Scientist: The target is a bAvd-like domain-containing protein from Burkholderiaceae, possibly just one domain of it: MAAAKHLPVYKVAYDLFGVVTGAVRNMPRDLKQIVGSRLANEAMEIVMLIFRANSAANKVPHLDDLLERLEVINLSLRLAHDMQLIGIKPYAAAIALTDQVGKQVGGWRKHSASSPAAPRSRP

The starting binder is a nanobody: EVQLVESGGGLVQPGGSLTLSCAASGFTFSTYNMAWYRQAPGKKRELVAYITTAGITLYMKSVKGRFTISRDNAKNSVYLQMNSLRAEDTAVYYCAARNSETDESYWGQGTLVTVSS

Where do they meet?

Colleague: The site spans target residues N26 to L31 and D82 to I88, each stretch partly helix and partly loop. The nanobody's CDR2 gathers around target M83 and Q84, CDR3 reaches both stretches, and framework L47 lies against target D30 and L31. Numbering is sequential along each chain, not an antibody scheme. All structures and binding outcomes here are computed, with no experiments behind them.

Scientist: Take L58F+D103L. Binder L58 in CDR2 rests on target L31, while D103 in CDR3 touches and hydrogen-bonds to target N26. What happens?

Colleague: Predicted binding is much weaker than for the starting design. The variant has no reliable pose, so its contacts are unknown. Phenylalanine adds bulk and leucine removes a polar group, but this pair cannot tell us which matters.

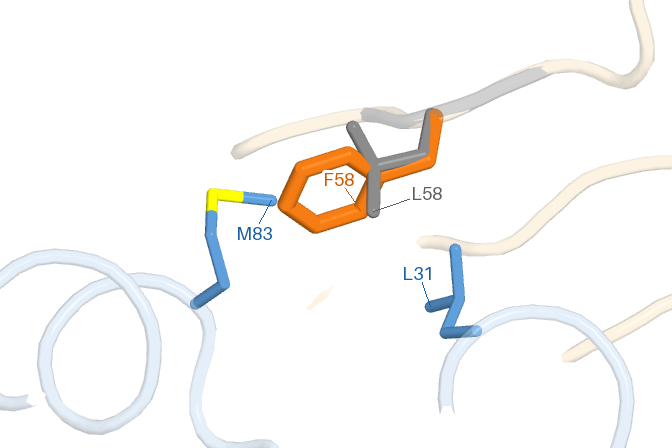
L58F overlaid on the earlier pose near target L31 and M83, with the old side chain gray, the new one orange and target residues blue. In every panel, a dashed line is a polar contact in that particular model; the description keeps to bonds found in a majority of the models.

Scientist: What about E101D+D103N? Binder E101 in CDR3 lies against target G87 and I88 and hydrogen-bonds to the I88 backbone, while D103 meets target N26.

Colleague: That design underperforms the start in silico. Its placement is uncertain, so the contacts offer no explanation. One mutation shortens an acid and the other neutralizes one, and neither can be blamed alone.

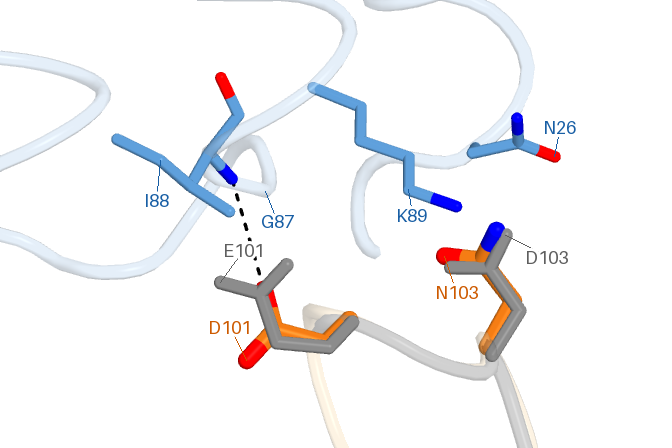
E101D+D103N with target N26, G87, I88 and K89.

Scientist: And R98S+E101L? Binder R98 in CDR3 sits against target P28 and hydrogen-bonds to the backbone of N26 and L85. E101 contacts target G87 and I88.

Colleague: The pair is predicted to impair binding severely, so we keep the start. No dependable pose emerges. Serine lacks arginine's reach and leucine's side chain cannot hydrogen-bond, so lost bonds to the target backbone are a plausible cause.

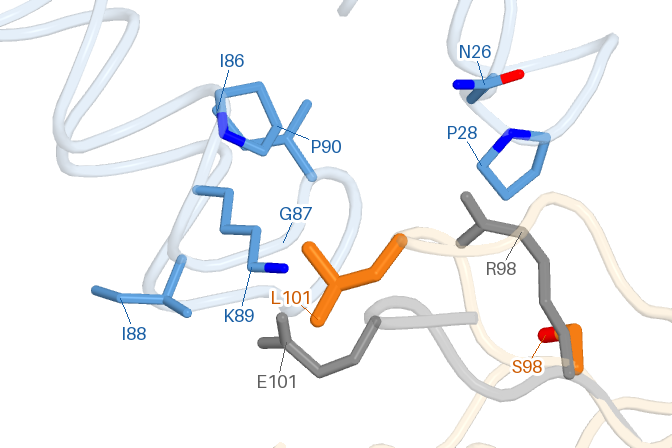
R98S+E101L overlaid on the earlier pose, with target N26, P28 and I86 through P90.

Scientist: How does T52N fare? That CDR2 threonine nestles against target M83 and Q84.

Colleague: It is predicted to diminish binding sharply, and the start remains the best design so far. The nanobody cannot be placed with confidence. Threonine's compact branch and methyl group may suit the spot beside the methionine better than a polar amide does.

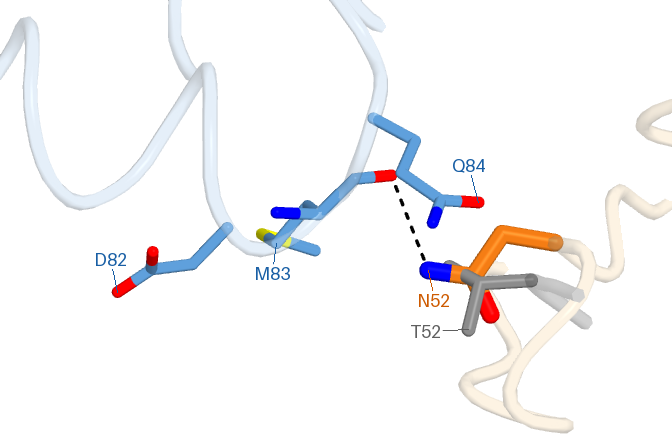
T52N with target D82, M83 and Q84.

Scientist: What does A54K do? The alanine, also in CDR2, only grazes target Q84.

Colleague: It is predicted to improve binding and is carried forward. The lysine has no lasting contact with the target, although binder S100 gains a backbone-to-backbone hydrogen bond with target G87. The benefit may be indirect, since contacts at the mutated position don't explain it.

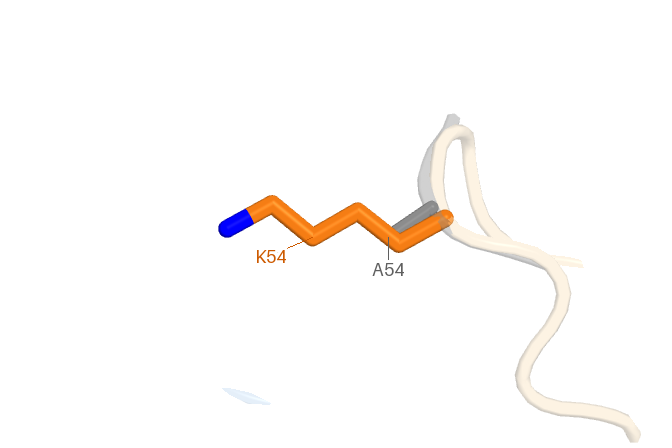
A54K, with no target residue close enough to be drawn.

Scientist: On that background, consider N33A+E101D. Binder N33 in CDR1 hydrogen-bonds to the backbone of target Q84, and E101 still contacts target G87 and I88.

Colleague: Predicted binding is stronger, so both mutations join A54K. A33 just brushes target Q84, and D101 keeps the bond to the target I88 backbone without the glutamate's packing. The bond from binder S100 to target G87 disappears. These losses don't explain the gain, but they suggest the asparagine is dispensable and a shorter acid can serve.

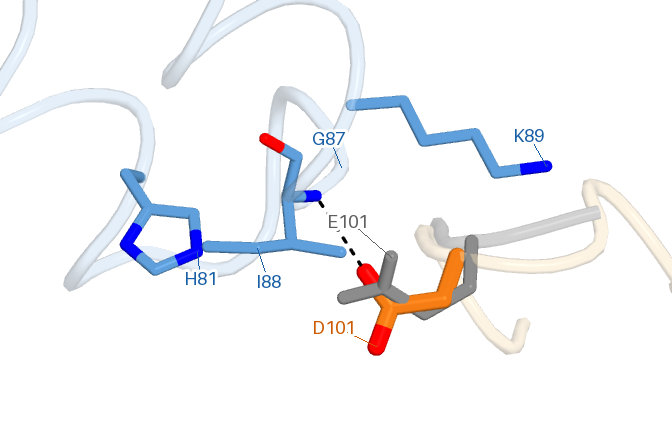
E101D with target H81, G87, I88 and K89.

Scientist: What about T53G+R98W? Binder T53 in CDR2 touches target Q84 and hydrogen-bonds to it through both backbone and side chain. R98 now bonds to the backbone of target N26 and Q84 and rests on P28.

Colleague: Predicted binding is about the same, and neither mutation is kept. G53 retains only the backbone bond, and W98 lies on target P28 without arginine's hydrogen bonds. Meanwhile, binder T31 gains a backbone bond to target Q84, and binder A33 settles against that glutamine. Those additions and tryptophan's broad ring may offset the losses.

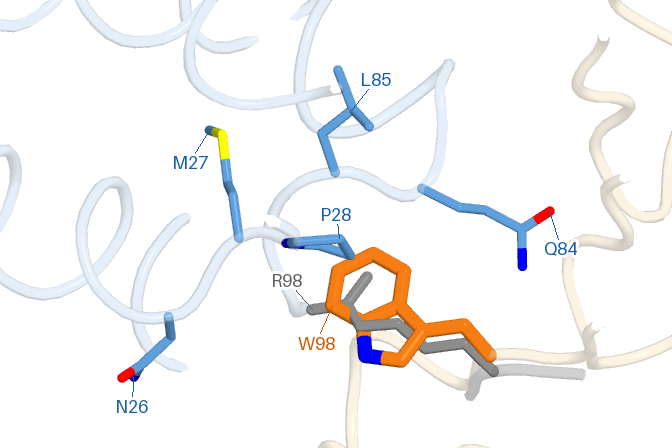
R98W with target N26, M27, P28, Q84 and L85.

Scientist: And I56L, where the CDR2 isoleucine leans on target M83?

Colleague: In silico it roughly ties the best design so far, so isoleucine stays. Leucine touches the same methionine, which suggests that this hydrophobic contact tolerates either branching pattern.

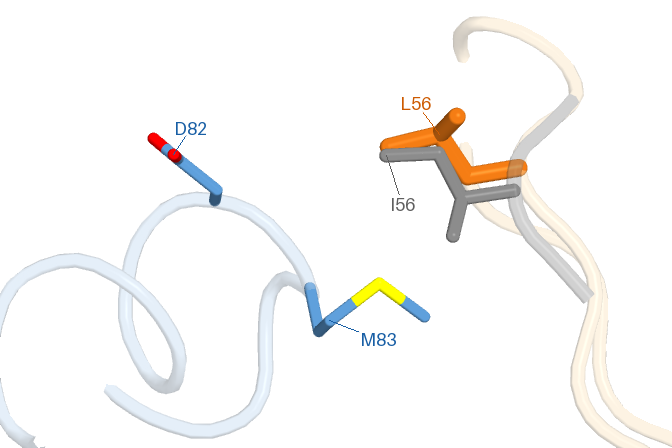
I56L with target D82 and M83.

Scientist: How about T53S+R98Y? Again, T53 engages target Q84, and R98 spans target N26, P28 and Q84.

Colleague: This design badly underperforms the best design so far in silico. S53 preserves the hydrogen bonding to target Q84, but both it and binder T52 lose their packing there. Y98 keeps the contacts with target N26 and P28 but not the Q84 bond, while binder T31 gains a backbone bond to Q84. A looser fit around that glutamine may contribute, though the contacts don't clearly explain the difference from T53G+R98W.

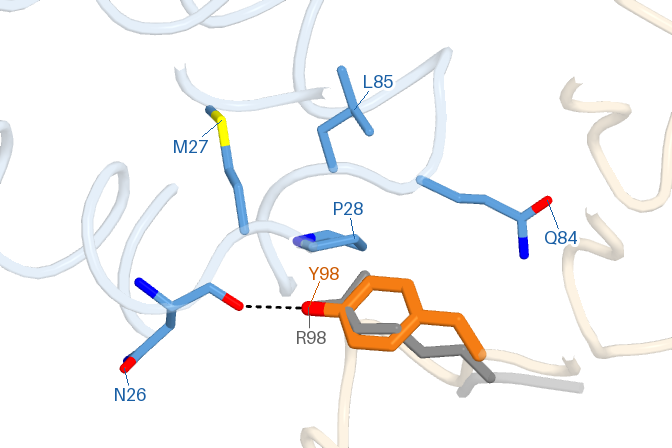
R98Y with target N26, M27, P28, Q84 and L85.

Scientist: Consider I56T+S100Y. Binder I56 touches target M83, and S100 in CDR3 touches target Q84.

Colleague: Predicted binding is weaker, and the pair is dropped. T56 still meets target M83, and Y100 spreads across target P28, Q84 and L85. Binder M60 and D101 gain packing against target D30 and I88 respectively, but R98 loses its bond to the target Q84 backbone. The tyrosine may crowd the arginine, or threonine may be a poorer partner for methionine.

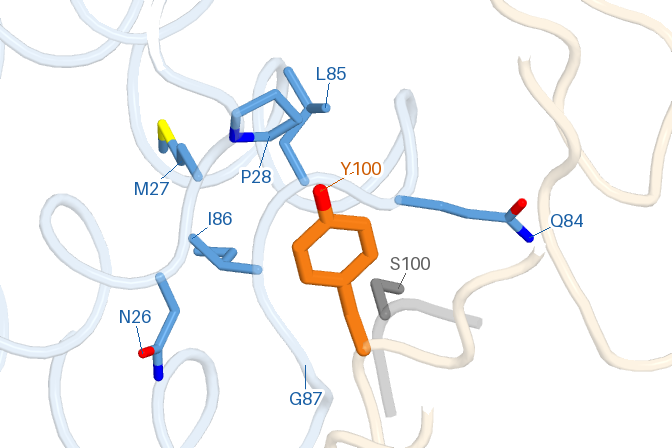
S100Y with target N26 through P28 and Q84 through G87.

Scientist: What comes of Y50H+T52H? Binder Y50 in CDR2 lies among target L31, M83 and L85 and hydrogen-bonds to the backbone of M83 and Q84. T52 touches those last two as well.

Colleague: The histidines are predicted to impair binding greatly and are not kept. There is no trustworthy pose to inspect. Histidine is shorter than tyrosine and bulkier than threonine, so the pair may fit this largely hydrophobic patch poorly and miss the target backbone.

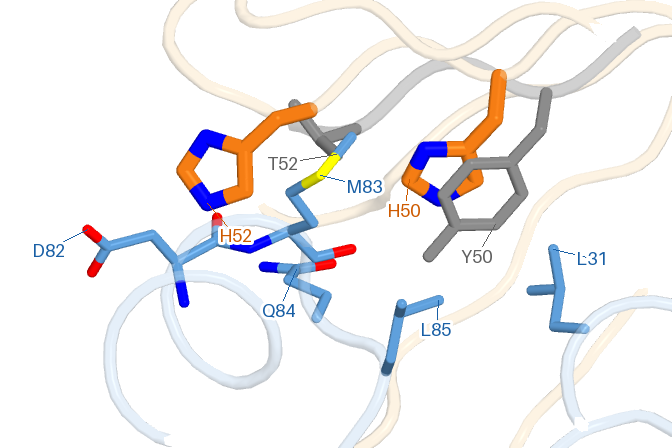
Y50H+T52H with target L31 and D82 through L85.

Scientist: And T53N+R98I, replacing the threonine on target Q84 and the arginine across target N26, P28 and Q84?

Colleague: Predicted binding is far weaker than for the best design so far. N53 keeps its backbone bond and packing with target Q84 but lacks the side-chain bond, and I98 scarcely reaches target P28. The nanobody shifts, and binder S100 loses its packing on target Q84. Isoleucine probably supplies neither arginine's polar reach nor tryptophan's broad surface, though T53N may share the blame.

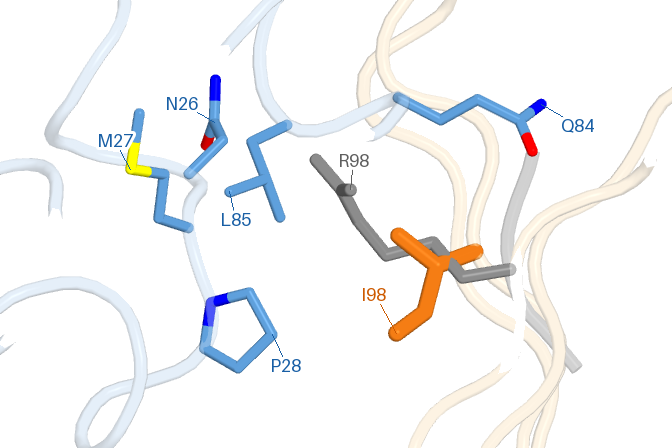
R98I with target N26, M27, P28, Q84 and L85.

Scientist: What about S100A+D103L? Binder S100 rests on target Q84, while D103 by now makes only glancing contact with target N26.

Colleague: Together they are predicted to boost binding, and both are carried forward. A100 touches target I86 as well as Q84, and L103 fits against target N26. Better nonpolar packing is a plausible reason, though neither mutation is isolated. D103L also appeared with L58F, so that earlier loss may reflect the phenylalanine or the different background.

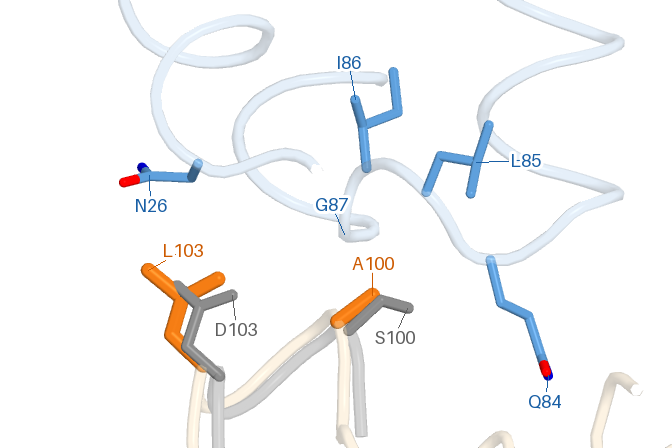
S100A+D103L with target N26 and Q84 through G87.

Scientist: How does E104D fare? This CDR3 glutamate has no persistent contact with the target.

Colleague: Predicted binding is essentially unchanged, so E104 stays. Aspartate makes no stable contact either, and keeping the same charge away from the interface probably alters little.

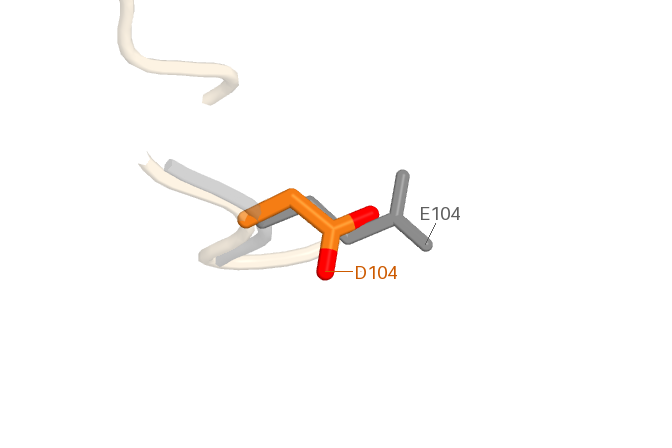
E104D, with no target residue near enough to show.

Scientist: And R98Q? The arginine now hydrogen-bonds to the backbone of target N26, Q84 and L85, and still lies on P28.

Colleague: That mutation alone is predicted to diminish binding drastically, so arginine stays. No convincing pose results. Glutamine can donate hydrogen bonds, but it is shorter and uncharged, and probably cannot bridge the two target stretches as arginine's guanidinium group does.

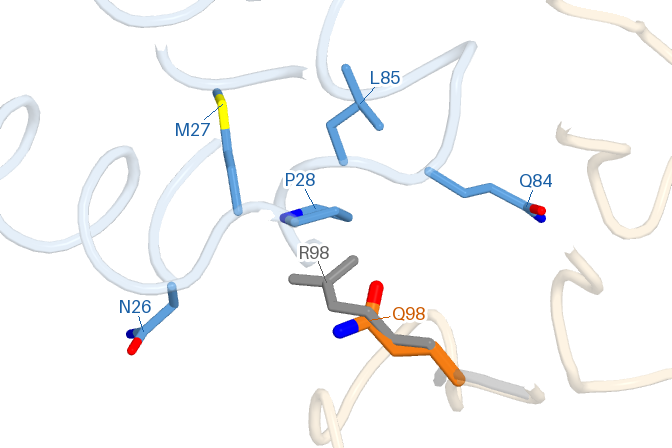
R98Q overlaid on the earlier pose, with target N26, M27, P28, Q84 and L85.

Scientist: What about T31I+S105E? Neither binder T31 in CDR1 nor S105 in CDR3 consistently touches the target.

Colleague: The design performs about as well in silico as the best design so far and is not adopted. Neither new side chain finds a regular partner, which may be why the added hydrophobicity and charge make little difference.

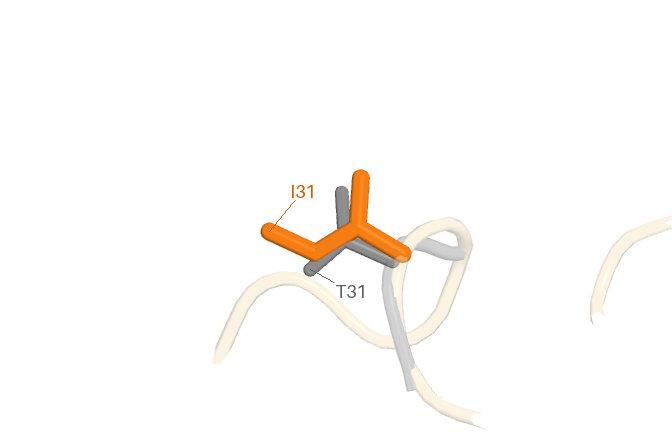
T31I, with no target residue within drawing distance.

Scientist: Take R98L+L103Y. Binder R98 has its bonds to the target backbone and its contact with P28, and L103 sits against target N26.

Colleague: Predicted binding is much weaker, so both are discarded. The pose is too uncertain to give contacts. Leucine cannot reproduce arginine's hydrogen bonds or offer a broad ring instead, which may account for the loss, but the larger residue at 103 could contribute.

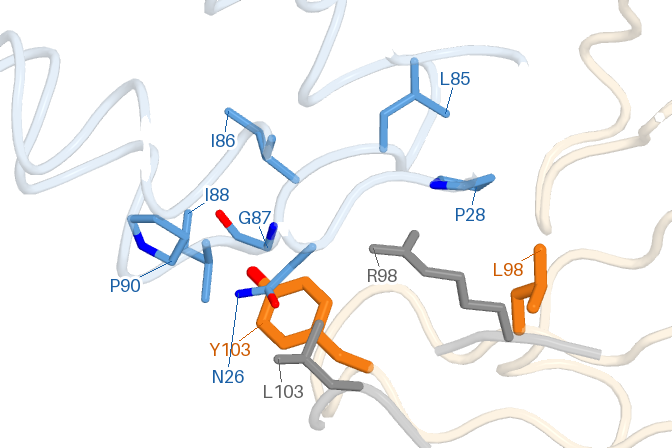
R98L+L103Y overlaid on the earlier pose, with target N26, P28, L85 through I88 and P90.

Scientist: How about Y50E+L103F? Binder Y50 bonds to the backbone of target M83 and Q84 and presses against M83 and L85, while L103 meets target N26.

Colleague: It underperforms by a wide margin in silico, leaving the best design so far in place. Without a credible pose, I can only infer that a charged glutamate suits the hydrophobic patch poorly. That fits the loss with Y50H+T52H, though neither design changes Y50 alone.

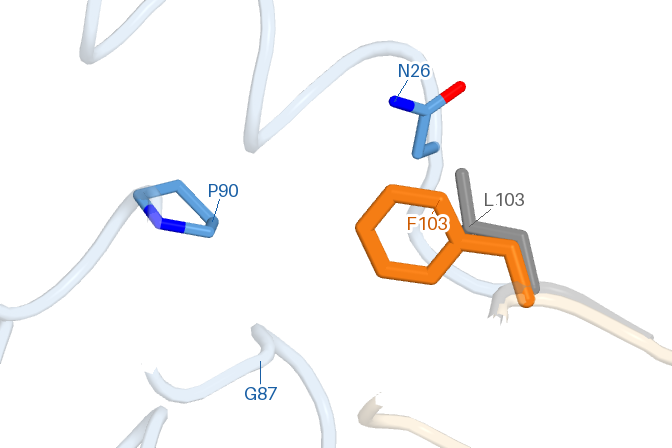
L103F overlaid on the earlier pose, with target N26, G87 and P90.

Scientist: And L58V+A100K? Binder L58 now leans on target M83, and A100 on target Q84 and I86.

Colleague: These mutations are predicted to impair binding heavily and are not kept. V58 only skims target L31 and M83, and K100 touches target Q84 but not I86. Binder Y50 loses its packing on target M83, and R98 its bond to target Q84. Binder D101 now bonds to target I88 through its backbone instead of its side chain, while binder K44 and M60 pick up target R29 and D30 respectively. Valine may be too short, or lysine too large, to preserve the central fit.

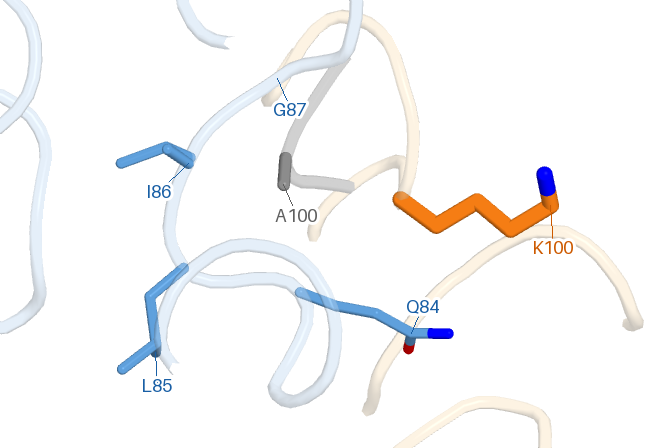
A100K with target Q84, L85, I86 and G87.

Scientist: Which design is best overall?

Colleague: The one carrying N33A+A54K+S100A+E101D+D103L, which has a confidently modelled interface and far stronger predicted binding than the start: EVQLVESGGGLVQPGGSLTLSCAASGFTFSTYAMAWYRQAPGKKRELVAYITTKGITLYMKSVKGRFTISRDNAKNSVYLQMNSLRAEDTAVYYCAARNADTLESYWGQGTLVTVSS

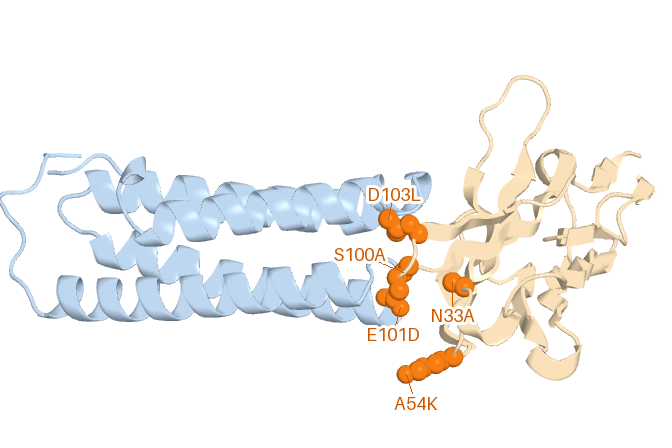
The whole final complex, with the target pale blue, the binder pale orange and side chains that differ from the start as orange spheres.

Scientist: So what does this target want from a binder?

Colleague: The predictions favor hydrogen bonds to its exposed backbone, surrounded by close nonpolar packing. Arginine at binder position 98 bridges target N26, Q84 and L85. Of its replacements, only tryptophan, paired with T53G, holds level. Tyrosine at 50 combines backbone bonding with packing on target M83 and L85. Binder T52, isoleucine or leucine at 56, and L58 surround target M83, while T53 engages target Q84.

In CDR3, the favored combination is a small alanine at 100, an aspartate at 101 reaching the target I88 backbone, and a leucine at 103 against target N26. Framework R45 and L47 add backbone bonds to target R29 and D30. Lysine at binder 54 is favored despite having no stable contact, and alanine suffices at 33.

The predictions argue against glutamine at 98 and asparagine at 52. Less directly, because the evidence comes from paired mutations, they also disfavor other short residues at 98, replacing Y50 or L58, and putting a large side chain at 100.